The target was a PAAR domain-containing protein from Gammaproteobacteria.

Target sequence: MKINSQQAEGLMQQYTNEITPEINEAQSQPPYDEELLSLCDDKTRKELEEIKKQHLSRPLAHIFRFAVVGSLTRRGGVIRHASGGATTGGLQVARVGDKVVYADGSESTIISGAGKARIMQGASAAPVGSMLDNGDEIISTPQSCSKLVFREGCELPEGFLTVSGSKH

Starting minibinder sequence: PRRRRRRRFSEADIIELLFDLISFAVPPAYLNELIEILENEDESLEEILRRLLEKLKEDKKKDKASKRFRVLFDLVNHILGYIREEER

All structures and outcomes described here were computed, not measured.

## Variant 1

F24Y with H78I was predicted to improve affinity over the starting design, and this variant became the current lead. On binder helix 2, Tyr24 kept the packing against target Pro30, Pro31, Ile51 and His55, gave up Tyr32 and Lys52, and added a backbone hydrogen bond to His55. On helix 5, Ile78 lost the histidine's hydrogen bond to the target Leu39 backbone but reached Leu36 as well as Leu39 and Cys40. An aliphatic side chain plausibly suited this nonpolar patch, although neither mutation was tested alone.

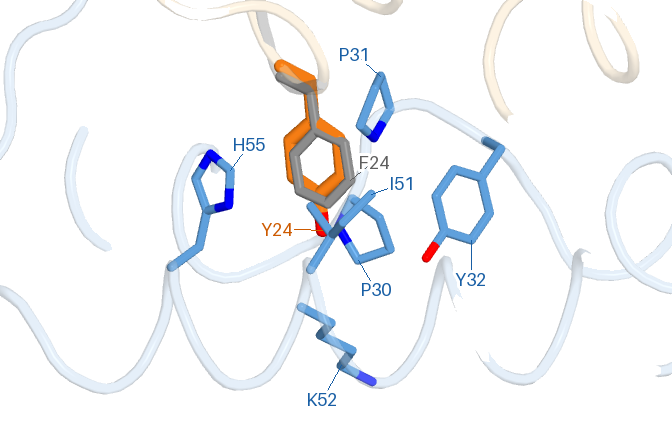
F24Y near target Pro30, Pro31, Ile51 and His55, with the old side chain gray, the new one orange and target residues blue. Each close-up shows one of several predicted models, with close polar atoms joined by dashes; the discussion ignores those that don't recur across predictions.

## Variant 2

Together, D20V, Y24K, V71W and I78L were expected to leave the binder far less able to bind, and were dropped. In the current lead, binder Asp20 and Tyr24 met target Pro31, Val71 lay against Glu47, Leu48 and Ile51, and Ile78 covered the Leu36 patch. The variant could not be placed reliably on the target. Disturbing helices 2 and 5 at once may have removed too much complementary packing.

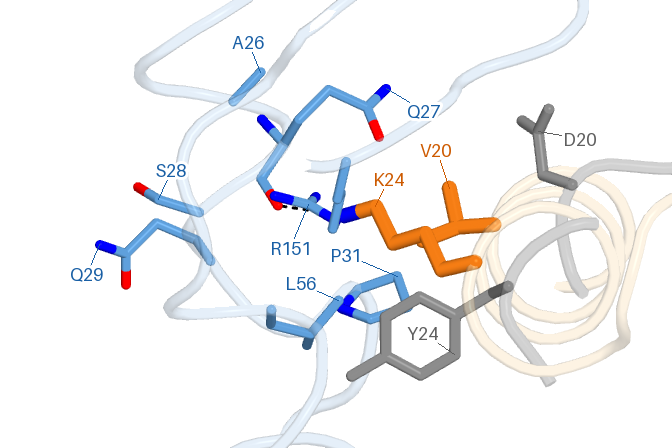
Y24K and D20V, with target residues including Gln27, Gln29, Pro31 and Leu56.

## Variant 3

The variant carrying L17G, F19A, L31Y and D74L was predicted to bind far less avidly than the current lead, which was kept. Binder Phe19 had rested on target Ser146 and Asp74 had hydrogen-bonded to Thr44, whereas binder Leu17 and Leu31 had only grazed the target. No dependable binding mode emerged. Glycine may have destabilized helix 2, but its effect could not be separated from the others.

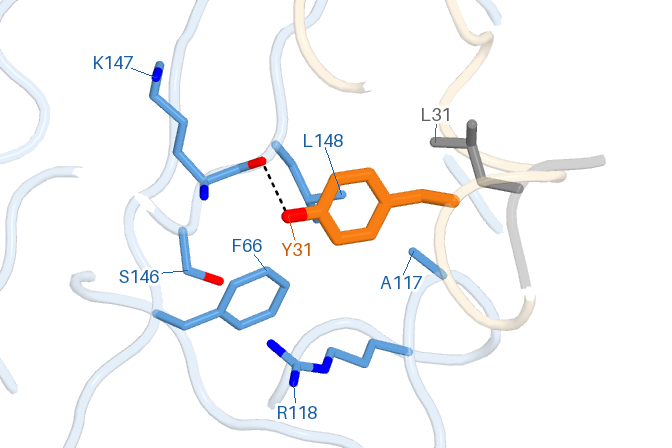
L31Y near target Phe66, Ala117, Arg118 and Leu148.

## Variant 4

F19W left predicted affinity essentially unchanged and was not adopted. On binder helix 2, Phe19 had packed against target Ser146, whereas tryptophan only brushed Ser146 and Arg118. Elsewhere, binder Pro28 gained contact with target Cys154, and Asn32 with Arg118, perhaps offsetting the larger ring's looser fit.

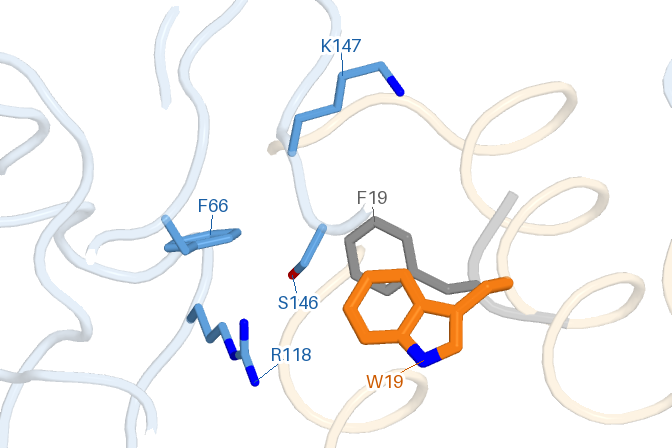
F19W near target Phe66, Arg118, Ser146 and Lys147.

## Variant 5

With R8Y and D74E, the binder was modelled as about equally able to bind, and neither mutation was kept. Tyr8 on helix 1 lost the arginine's salt bridge to target Glu35. On helix 5, Glu74 escaped the like charge of target Asp41 but forfeited the hydrogen bond to Thr44, which binder Arg70 and Val71 engaged instead. These gains and losses may have cancelled.

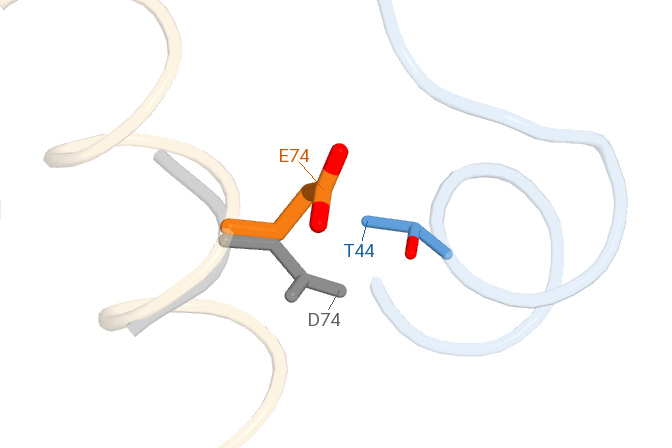
D74E beside target Thr44.

## Variant 6

The E39G and V71I variant was expected to bind less avidly than the current lead and was set aside. On binder helix 3, Gly39 replaced the glutamate's salt bridge to target Arg118 and packing against Ala86 with a main-chain hydrogen bond to Ile119. Binder Ile71 still touched target Glu47 and Ile51, but no longer Leu48. The binder shifted, gaining some packing but losing hydrogen bonds from its Tyr24 and Asn32. Either the missing charge pair or the bulkier residue at 71 could have been responsible.

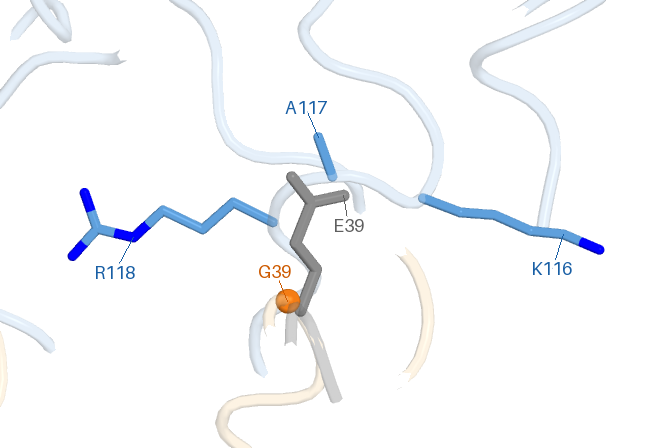
E39G near target Lys116, Ala117 and Arg118, with the old binder superposed on the new pose.

## Variant 7

R5K, P28V, N32S and E41P together improved predicted affinity, and all were carried forward. In the binder's loops, Val28 settled against target Phe150, which proline had only skimmed, and Pro41 added target Thr87 to the existing Gly85 contact. Ser32 on helix 3 lost the asparagine's hydrogen bond to the target Ile119 backbone, while position 5 had no persistent contact before or after. Binder Asp20 also gained a salt bridge to target Lys147, and Leu17 and Phe19 gained packing. Closer loop contacts were a plausible, though unisolated, contributor.

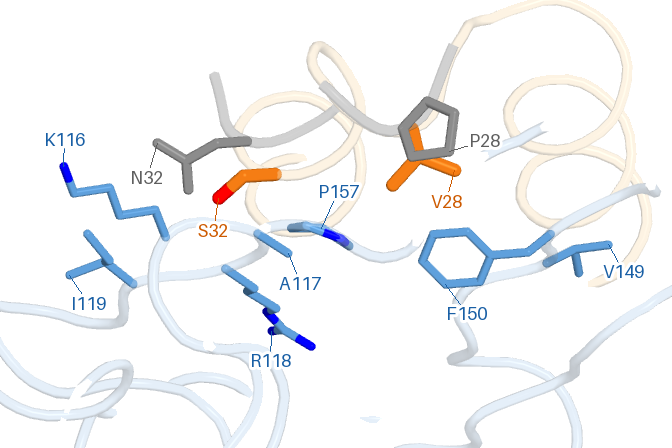
N32S and P28V near target Ala117, Arg118, Ile119 and Phe150.

## Variant 8

L21V with L75V was predicted to leave the binder much less able to bind, and both leucines were retained. Binder Leu21 on helix 2 had contacted target Pro31 and Tyr32, and Leu75 on helix 5 had contacted target Leu36 and Leu48. No trustworthy complex was obtained. Valine is shorter than leucine and less favorable in helices, so hydrophobicity alone was probably insufficient at one or both sites.

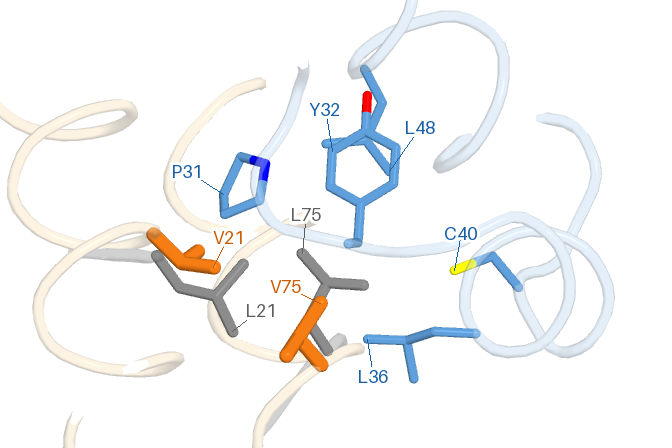
L75V and L21V near target Pro31, Tyr32, Leu36 and Leu48, with the variant superposed on the earlier pose.

## Variant 9

The D20W and E36W variant was computed to bind far less avidly than the current lead and was discarded. Trp20 on binder helix 2 stayed against target Pro31 but lost the salt bridge to Lys147. Trp36 on helix 3 lost the salt bridge to target Arg118 and found no lasting partner. Binder Tyr24 and Val71 also shed contacts, suggesting that the bulky rings disturbed the wider fit besides removing charge pairs.

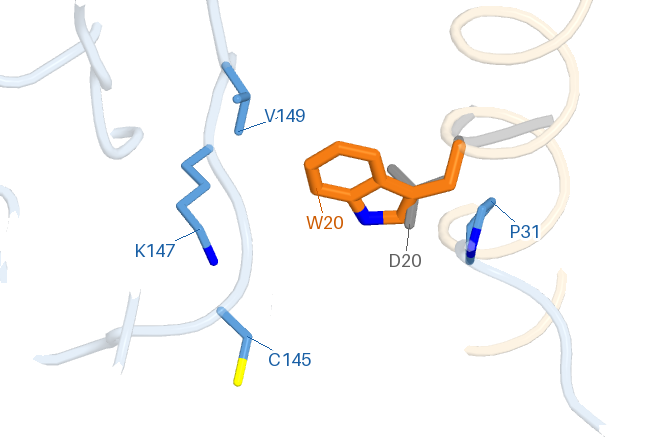
D20W near target Pro31, Cys145 and Lys147, with the old binder superposed on the new pose.

## Variant 10

I35K sharply weakened predicted affinity and was rejected. Ile35 on binder helix 3 had packed against target Arg118, whereas lysine made only glancing contact with Ala117 and Leu148. The salt bridge from binder Glu36 to Arg118 disappeared, and binder Phe19 moved from target Cys145 and Ser146 to Arg118. Replacing a nonpolar surface with a positive charge beside this arginine was probably unfavorable.

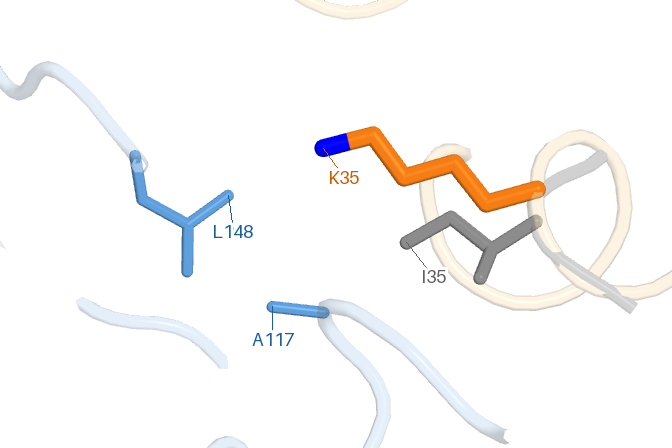
I35K near target Ala117 and Leu148, with the old binder superposed on the new pose.

## Variant 11

E36N was expected to leave the binder better able to bind, and this variant became the current lead. On helix 3, Asn36 exchanged the salt bridge with target Arg118 for hydrogen bonds to Arg118 and the Ile119 backbone. The shorter amide, able both to donate and to accept hydrogen bonds, apparently fitted this segment better. The gain came despite losses elsewhere, including the salt bridge between binder Asp20 and target Lys147.

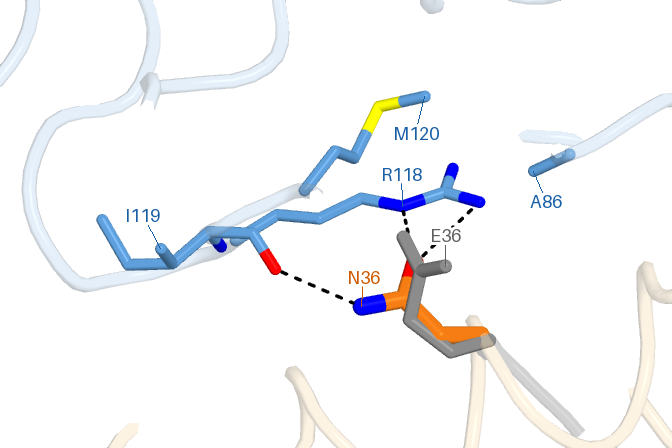
E36N near target Ala86, Arg118, Ile119 and Met120.

## Variant 12

The R88Q variant was predicted to bind about as well as the current lead and was not retained. Neither arginine nor glutamine at the binder's C-terminus engaged the target consistently, which probably explained the indifference to charge there.

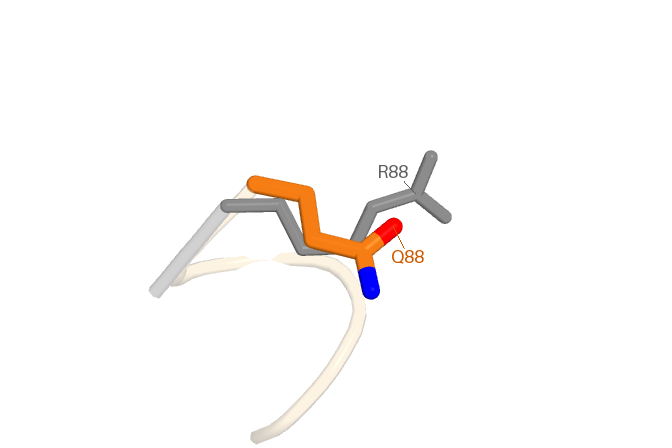
R88Q, with no target residue close enough to be drawn.

## Variant 13

V71T left computed affinity about the same, and valine was kept. On binder helix 5, threonine preserved the packing against target Glu47 and Leu48, although neighboring Arg70 lost its salt bridge to Glu47. Threonine's similar size and branching may have mattered more than its added polarity.

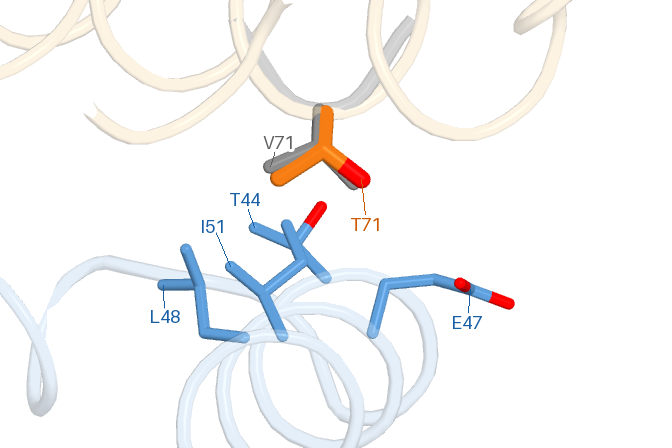
V71T near target Thr44, Glu47, Leu48 and Ile51.

## Variant 14

V28L was modelled as leaving the binder just as able to bind and was not carried forward. The longer loop residue maintained contact with target Phe150 and also reached Pro157. Valine seemingly already supplied the useful nonpolar packing at this site.

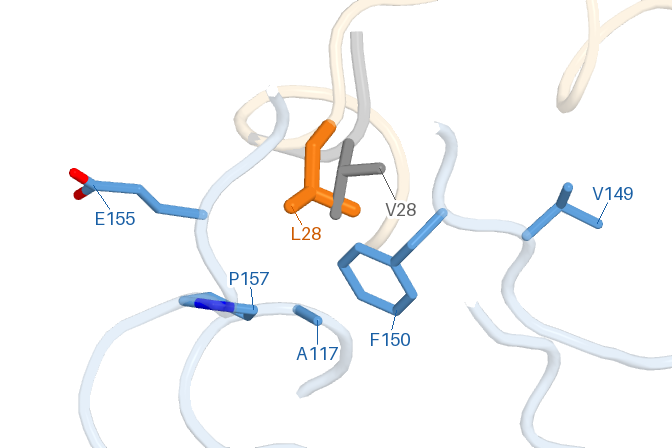
V28L near target Val149, Phe150 and Pro157.

## Variant 15

The variant combining Y24W, S32Y, V71W and I78L was expected to bind far less avidly than the current lead and was dropped. Each new aromatic residue broadened its contacts: Trp24 added target Lys52, Tyr32 reached target Phe66, Ser146 and Leu148, and Trp71 added Thr44 and Ile51. However, binder position 32 lost the hydrogen bond that serine had by then formed with the target Ile119 backbone, and Leu78 held only target Leu39, releasing Leu36 and Cys40. The binder shifted, and its Glu16 and Phe19 left the target strand around Ser146. The added bulk may have prevented these patches from being engaged together.

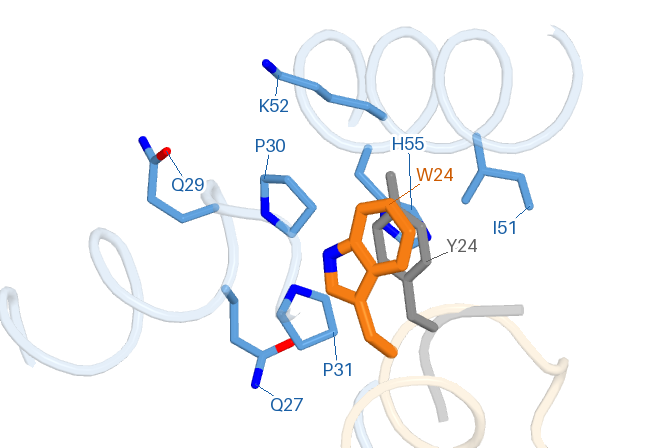
Y24W near target Pro30, Pro31, Ile51, Lys52 and His55.

## Variant 16

I35K, now in the Asn36 background, greatly weakened predicted affinity and was rejected. Binder Lys35 hydrogen-bonded to the target Lys147 backbone but gave up the packing against Arg118, and binder Phe19 lost contact with Lys147. The penalty thus occurred with or without Glu36, suggesting that it arose from the exchange of isoleucine for lysine beside Arg118 and did not depend on breaking the Glu36 salt bridge.

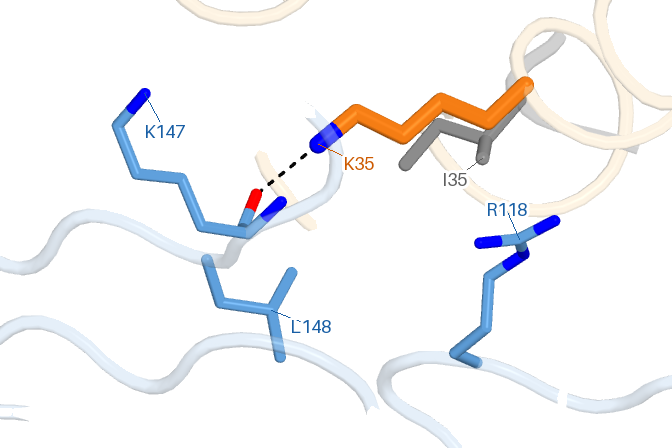
I35K near target Arg118, Lys147 and Leu148.

## Resulting design and target preferences

Variant 11 was the best design overall, carrying F24Y, H78I, R5K, P28V, N32S, E41P and E36N. It was predicted to bind far better than the starting design, and its interface was modelled with confidence.

Final sequence: PRRRKRRRFSEADIIELLFDLISYAVPVAYLSELINILENPDESLEEILRRLLEKLKEDKKKDKASKRFRVLFDLVNIILGYIREEER

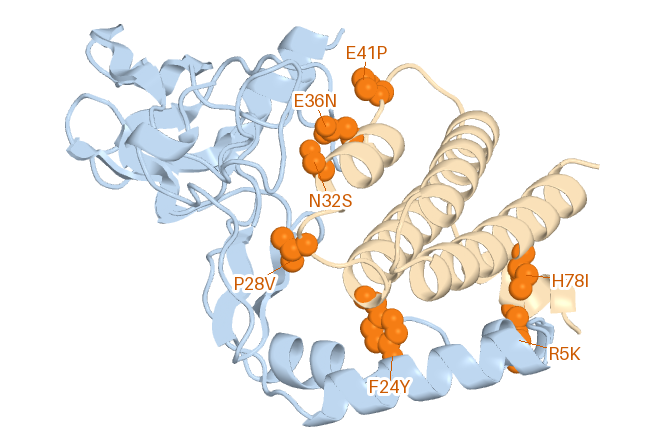
The final complex, with the target pale blue, the binder pale orange and side chains that differ from the start shown as orange spheres.

The predictions favored closely fitted nonpolar side chains on binder helices 2 and 5: Leu21 and aromatic Tyr24 around target Pro31 and Tyr32, and Leu75 and Ile78 over the patch formed by target Leu36, Leu39, Cys40 and Leu48. Binder position 71 accepted a small branched residue, either valine or threonine. Polar contacts bordered this surface, from binder Lys67, Arg68, Arg70 and Asp74 to target Glu50, Gln54, Glu47 and Thr44, respectively.

Around target Arg118 and Ile119, the favored helix 3 combined nonpolar Ile35, hydrogen-bonding Ser32 and Asn36, and acidic Glu39. Single mutations directly supported the choices at 35 and 36. In the preceding loop, valine or leucine at 28 served equally against target Phe150.

The predictions disfavored lysine at binder position 35, shortening Leu21 and Leu75 together, and combinations that placed tryptophan at 20, 24, 36 or 71, although those combinations did not isolate individual effects. Larger side chains and additional contacts did not by themselves improve predicted binding.